A phenylalanine on a β-strand sat at the heart of this site on a DUF35 domain-containing protein from Nitrososphaerota, in a surface that also held isoleucines, a glutamate and several basic residues. The binder was a helical minibinder of 84 residues. All structures and binding outcomes described here were computed, not measured in the lab.

Target sequence: MTRFEDELSRNNFVCSKCMKCIHWVWPPSEFCNKCLGNVEWLHVPSNATLVEFSRKGDAYFCIAEFENSIRVIGTISEPISDLIPGQMLILEYCTYDKTPKFVFKIS

Starting binder sequence: SNKYADEAIDIMKEGQKLQKEGGTPQSKELMGLYGERLEEKIEEHPDDEKMFEKIAEEMKKVLKKYKNDLQQLAIAFLKIIDEN

Predicted complex (target, then binder):
Amino acid sequence: MTRFEDELSRNNFVCSKCMKCIHWVWPPSEFCNKCLGNVEWLHVPSNATLVEFSRKGDAYFCIAEFENSIRVIGTISEPISDLIPGQMLILEYCTYDKTPKFVFKIS
Amino acid sequence: SNKYADEAIDIMKEGQKLQKEGGTPQSKELMGLYGERLEEKIEEHPDDEKMFEKIAEEMKKVLKKYKNDLQQLAIAFLKIIDEN
């Protein structure tokens, strides 16, 4: 289990960031994918934008983008209103169960 | 019998092959779920040639559009299958 997956299983969304190149390393890695240097592991701010979504039954699957760079697939819990691309989301929780799991709410 | 349903299945398999080669764990998982959903839809509506012609046509377009964006490809396939 990688550090990324292990932290997710504890409800911690962290990712590696190269402090020389000033970018998040995505997919997460112990080394910068541009300079091969070391990274710092930091909490990813919980604000995200809705890039795309689709409904299956009572569930909404989405692509959410953090920090203008990190894109994940997740679900949106019980939306109160119609969804619009570009809308702000907040990461409600994360976990790991065979794959990373992200659950969002409308902010 | 329904050639458009067969074509949609072939396009789904091509999308799944792309996911195996370059997808994220999440995009691979989602594409697998929607492969199963497509098969269910064919079993539910085996003779609806017009619906599956539209599904196959739209899937073909997004396969070309998102060949280098496999998260978008997965969501696009989901959208096509659920909206029809």
């Amino acid at each position: 289990m990688t550090r990324f997956e292990d932290e997710l299983s504890r409800n911690n969304f962290v990712c590696s960031k190269c402090m020389k190149c000033i970018h998040w390393v995505w997919p997460p890695s112990e080394f910068c994918n541009k300079c091969l240097g070391n990274v710092e592991w930091l909490h990813v701010p919980s604000n995200a934008t809705l890039v795309e979504f689709s409904r299956k039954g009572d569930a909404y699957f989405c692509i959410a983008e953090f920090e203008n760079s990190i894109r994940v697939i997740g679900t949106i819990s019980e939306p109160i209103s119609d969804l619009i691309p570009g809308q702000m989301l907040i990461l409600e929780y994360c976990t790991y169960d065979k794959t990373p799991k992200f659950v969002f709410k409308i902010s | 019998s329904n050639k458009y349903a067969d074509e949609a299945i072939d396009i789904m398999k091509e999308g799944q092959k792309l996911q195996k080669e370059g997808g994220t764990p999440q995009s691979k998982e989602l594409m697998g779920l929607y492969g199963e959903r497509l098969e269910e839809k064919i079993e539910e509506h085996p003779d609806d040639e017009k619906m599956f012609e539209k599904i196959a046509e739209e899937m073909k377009k997004v396969l070309k559009k998102y060949k280098n964006d496999l998260q978008q490809l997965a969501i696009a396939f989901l959208k096509i299958i659920d909206e029809n």

In the starting model, binder L30 on helix 2 and L78 on helix 4 both rested against that phenylalanine, target F61. Each design was made from the template, meaning the best design up to that point, and compared with it.

After Y34→F, the binder was predicted to bind more loosely. Binder Y34, on helix 2, had no stable contact with the target, and the variant could not be placed reliably on the site. The edit removed only a hydroxyl group, and the contacts did not explain its cost. The starting design remained the template.

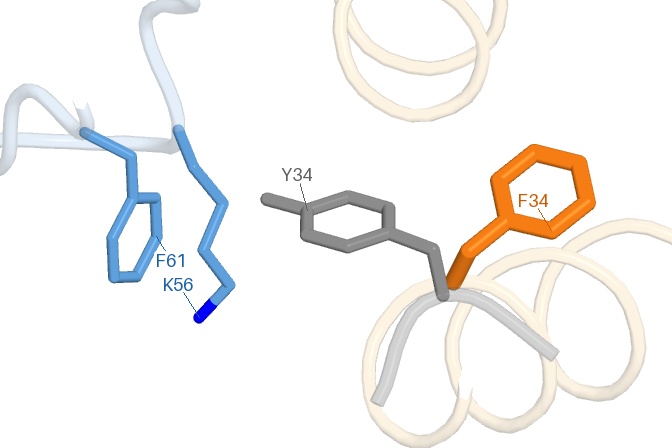
Y34→F near target K56 and F61, with the old side chain in gray, the new one in orange and target residues in blue. Throughout, dashed lines are the polar contacts of just the one model drawn; some don't hold up in repeat predictions, and the text doesn't count them.

There was reason to expect that Q72→A + K79→M made binding much weaker. In the template, these helix 4 residues both met the target: Q72 lay against I63, and K79 formed a salt bridge with E52. The variant had no dependable binding position and was set aside. Alanine offers little packing surface and methionine has no charge, so either edit could have contributed.

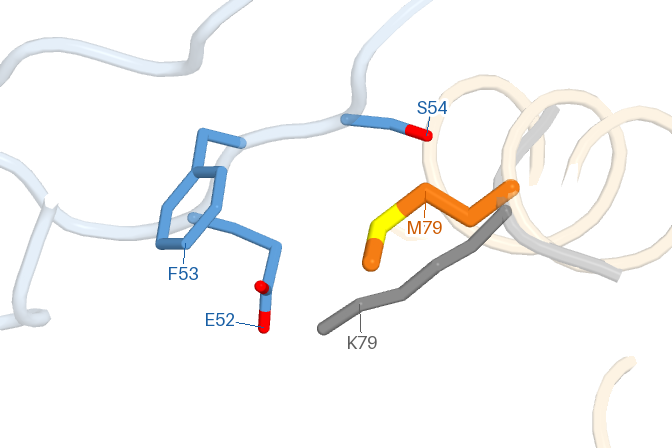
K79→M beside target E52, F53 and S54, with the variant superimposed on the template's pose.

The D82→E variant, set against the template, was modelled as a roughly equivalent binder. Near the end of helix 4, binder D82 touched target K56, whereas the longer glutamate leaned on R55. Either acid thus lay beside a basic residue, which may be why length mattered little. The template kept D82.

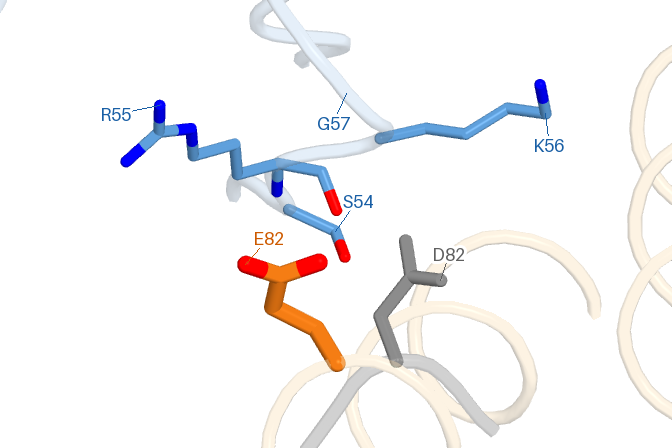
D82→E with target S54, R55, K56 and G57.

Binding was evaluated for R37→A, which was predicted to help. Binder R37, on helix 2, made no lasting target contact, and alanine only grazed target K56. The gain plausibly came from removing a long, positive side chain from the neighbourhood of that lysine. A37 was carried forward.

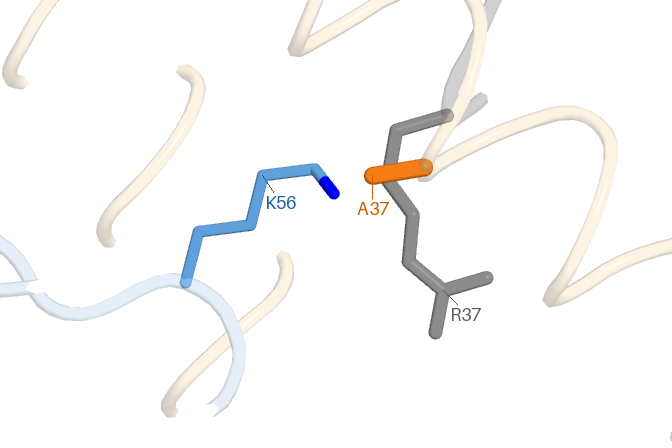
R37→A beside target K56.

After K60→E, the binder was expected to bind about as before. Position 60 lay on helix 3, away from the interface, and neither side chain engaged the target. That distance probably made the charge reversal harmless. The edit was not kept.

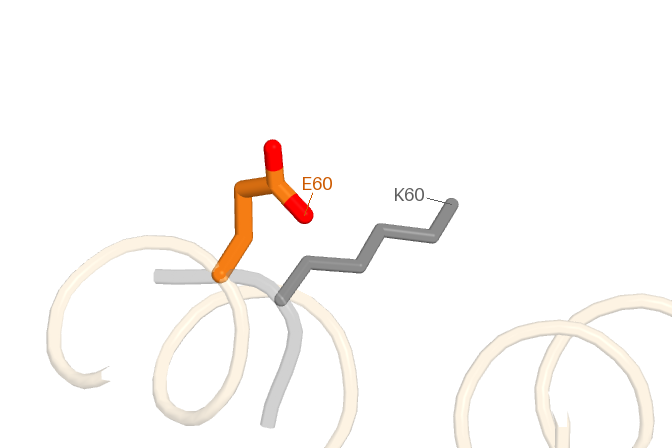
K60→E, with no target residue near enough to show.

The models suggested that K79→I made binding weaker. Binder K79 lay against target E52 and S54 and paired its charge with E52. Isoleucine still touched E52 and kept the backbone hydrogen bond to S54, but the salt bridge disappeared, as did the contact between binder I75 and target F53. A short, branched hydrocarbon seemed a poor substitute for a flexible amine beside this acid. K79 stayed.

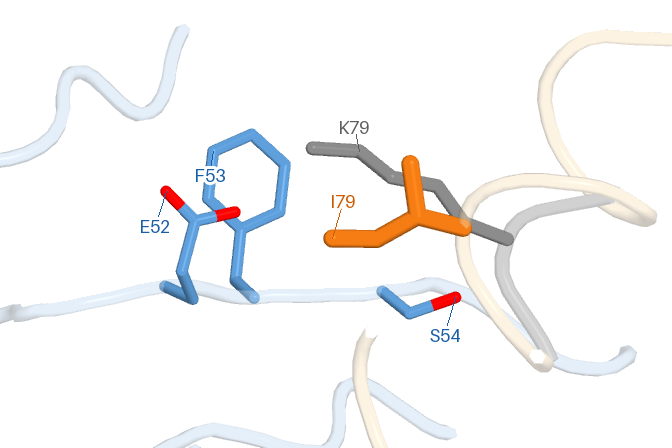
K79→I with target E52, F53 and S54.

Compared with the template, S27→A + E29→Q was a weaker binder in the prediction. On helix 2, position 27 only brushed target I73, whether serine or alanine. Binder E29 had rested on target T99, hydrogen-bonded to it and formed a salt bridge with K101, while neutral glutamine hardly reached either residue. This pointed to position 29, although the pair could not separate the effects. Neither edit was kept.

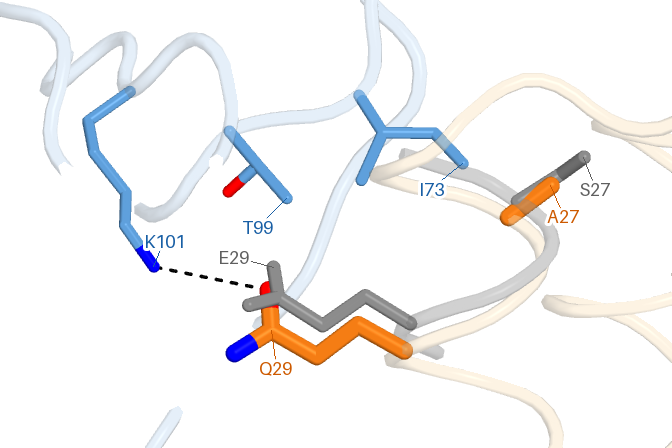
S27→A + E29→Q with target I73, T99 and K101.

E29→A was evaluated alone and hurt predicted binding. Alanine lost the hydrogen bond and packing at target T99 along with the salt bridge to K101, and put nothing in their place. This supported the inference that the binder needed a carboxylate long enough to reach those residues. The template retained E29.

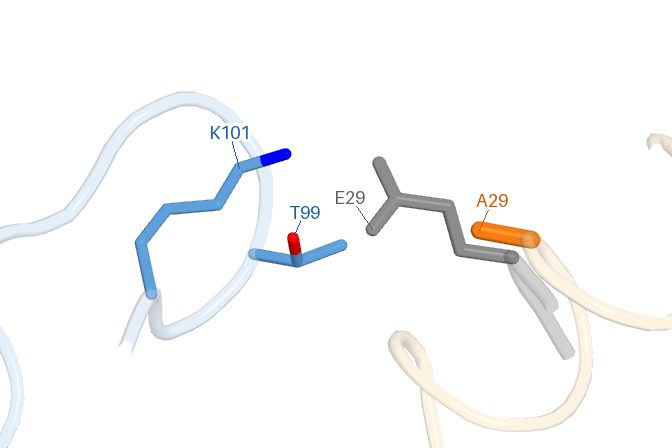
E29→A with target T99 and K101.

After L33→I, the binder was predicted to bind tighter. Both isomers sat against target K56 and F61 from helix 2, so the visible differences lay elsewhere: binder A37 now settled against K56, and binder L78 against target S54. Moving the branch closer to the backbone may have let the helices seat more snugly while preserving hydrophobic cover for F61. I33 joined the template.

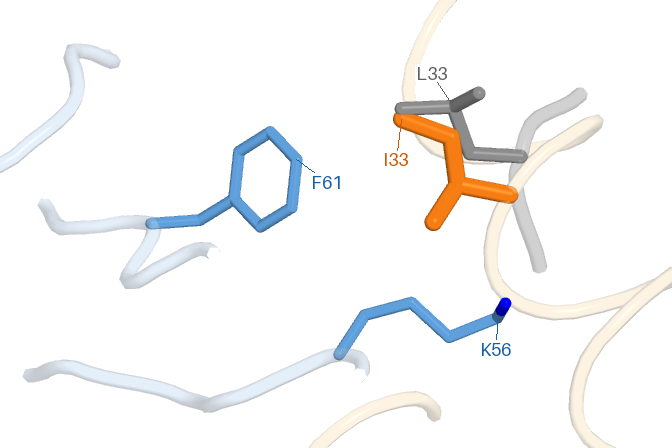
L33→I with target K56 and F61.

There was reason to expect stronger binding from Q72→M. Binder Q72 had touched target I63, and methionine kept that contact while also lying along E52. The backbone of binder L78 gained a hydrogen bond to target S54. A flexible, nonpolar side chain probably suited the isoleucine surface better than an amide did. M72 was carried forward.

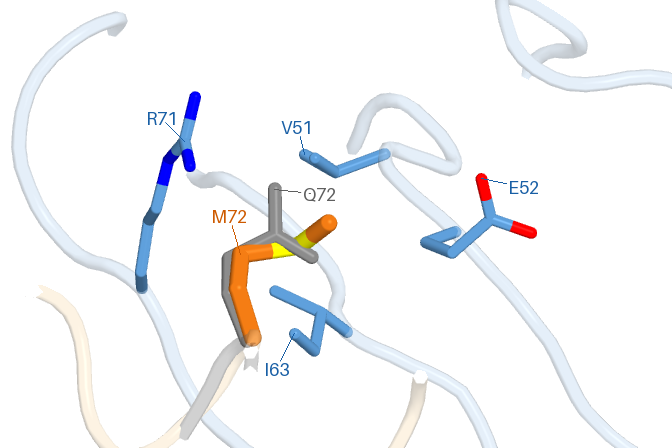
Q72→M with target V51, E52, I63 and R71.

The D82→K variant was computed to be a far weaker binder than the template. By this stage binder D82 lay against target R55 and formed a salt bridge with it, whereas lysine made only glancing contact. Binder K79 also lost its hydrogen bond to the backbone of target F53, though it gained contact with S54. Replacing an attractive charge pair with like charges was the likely cause, and D82 stayed.

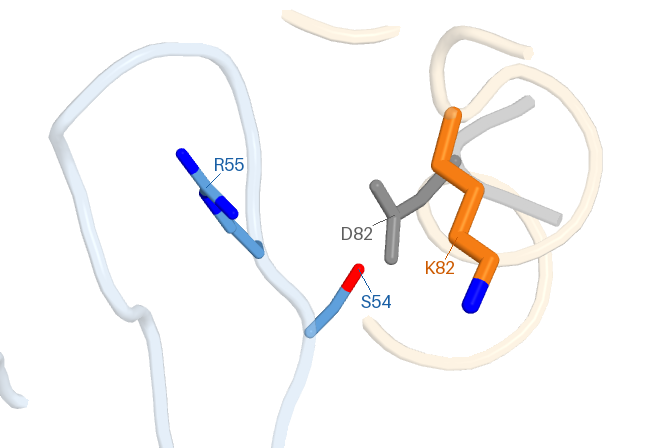
D82→K with target S54 and R55.

K79→I was evaluated again on the updated template, where it greatly hurt predicted binding. Isoleucine kept only the packing against target E52. Gone were the salt bridge, the hydrogen bond to the backbone of target F53, and the bond from the binder's own backbone to S54. Binder I75 again parted from F53. The penalty may have been larger this time because more hydrogen bonding depended on the lysine, which was retained.

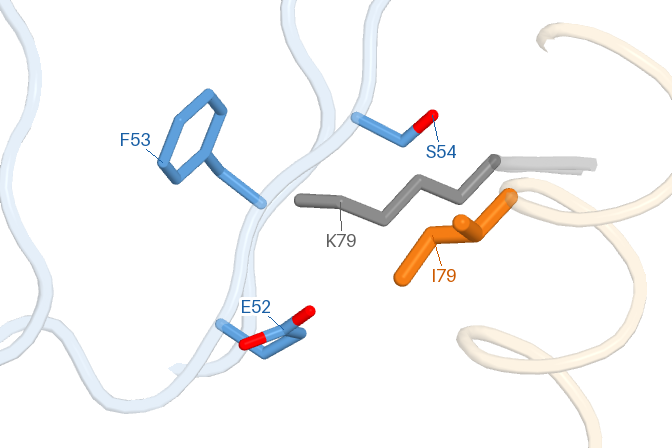
K79→I on the updated template, with target E52, F53 and S54.

After Q71→E + A76→L, the binder was expected to bind tighter. On helix 4, E71 stayed against target I73 but lacked the glutamine's hydrogen bond to the backbone of R71. L76 reached target E52, which alanine had not. Elsewhere, binder E36 gained a salt bridge with target K56 and binder L78 met R55, while the hydrogen bonds from L78 and K79 to target S54, and from K79 to F53, were lost. New packing and charge pairing apparently outweighed those losses, but neither edit could be credited alone. Both entered the template.

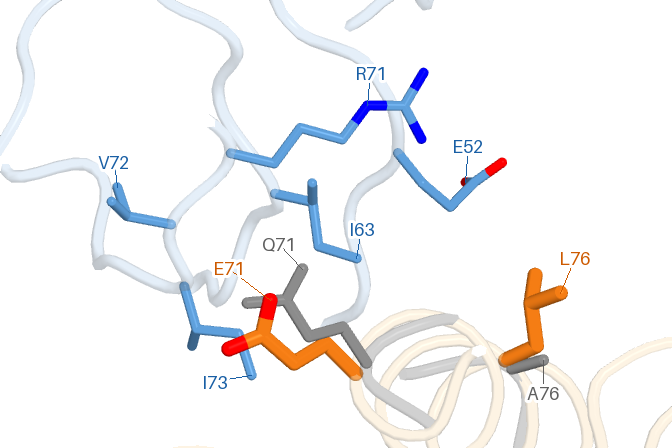
Q71→E + A76→L with target E52, I63, R71, V72 and I73.

On this template, the models suggested that D82→E made binding neither stronger nor weaker. Glutamate gave up the aspartate's packing and salt bridge at target R55 and lay against K56. Binder E36 lost its pairing with K56 and L78 left R55, while target S54 gained contact with binder I75 and a hydrogen bond from the backbone of K79. These shifts may have cancelled out, implying that the particular bridge to R55 was dispensable as long as an acid remained. D82 was kept.

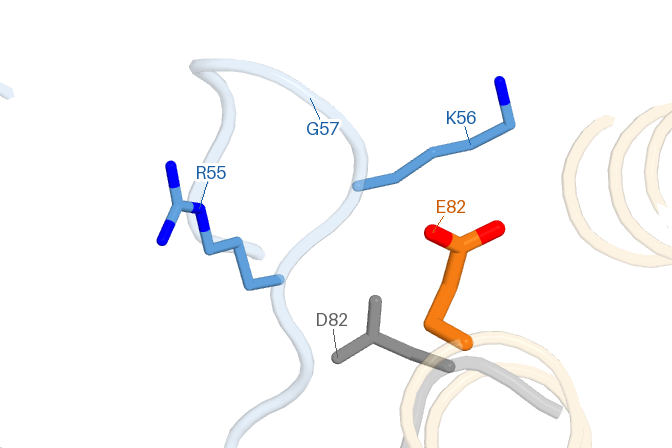
D82→E with target R55, K56 and G57.

The Y34→A variant, set against the template, was a stronger binder in the prediction. Neither residue held a contact with the target. Binder K79 regained its hydrogen bond to the backbone of target F53, while binder E29 and I75 stopped packing against T99 and F61, respectively. An indirect shift of the helices was possible, but the contacts did not explain why alanine fared well when phenylalanine, on an earlier template, had fared poorly. A34 was carried forward.

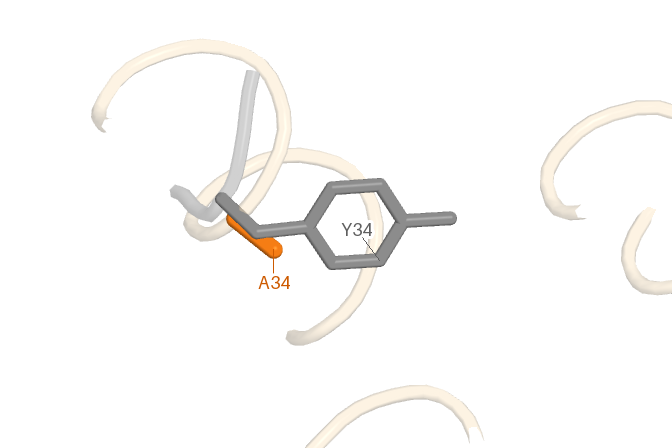
Y34→A, with no target residue near enough to show.

Binding was evaluated for I75→Y, which was predicted to hurt it severely. From the middle of the interface on helix 4, binder I75 nestled among target E52, F53, C62 and I63. With tyrosine there, no trustworthy arrangement of the complex emerged. The large ring and its hydroxyl probably could not fit where isoleucine did, and I75 stayed.

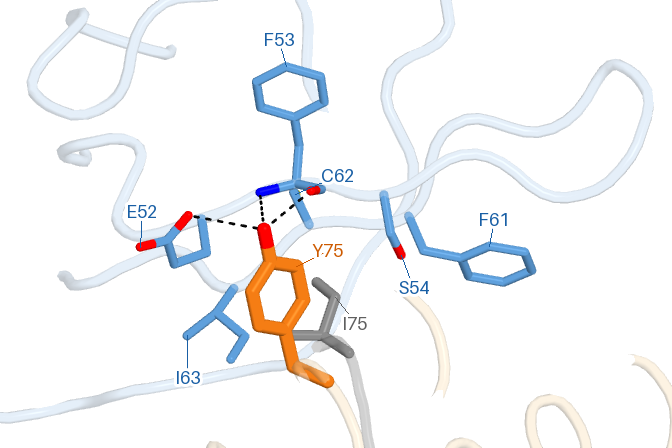
I75→Y with target E52, F53, S54, F61, C62 and I63.

The best design overall carried L33→I + Y34→A + R37→A + Q71→E + Q72→M + A76→L. Its predicted binding was far better than that of the starting design, and its interface was modelled with confidence.

Final binder sequence: SNKYADEAIDIMKEGQKLQKEGGTPQSKELMGIAGEALEEKIEEHPDDEKMFEKIAEEMKKVLKKYKNDLEMLAILFLKIIDEN

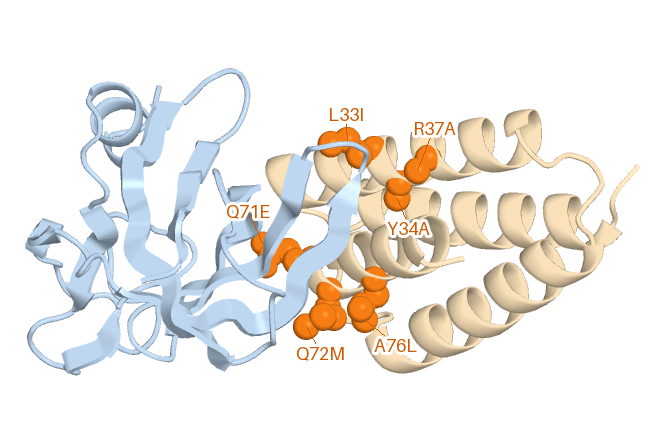
The whole final complex, with the target in pale blue, the binder in pale orange and side chains that differ from the start as orange spheres.

Taken together, the predictions favored a nonpolar centre laid across the target's strands. Binder L30, I33 and L78 covered target F61, while a flexible M72 and a compact, branched I75 covered I63, and L76 lay along E52. Binder Q26 hydrogen-bonded to the backbone of target I73 and P100, though like L30 and L78 it was never varied.

Around that centre, the predictions favored complementary charges: glutamate at binder position 29 for target K101, lysine at 79 for target E52, and either acid at 82 near target R55 and K56. Target K56 was best accommodated by a small residue at 37, with binder E36 and E40 supplying salt bridges in the final model. Alanine was also preferred at 34, for unclear reasons. The choices to avoid were a positive charge at 37 or 82, an uncharged replacement at 29 or 79, and a bulky aromatic ring at 75.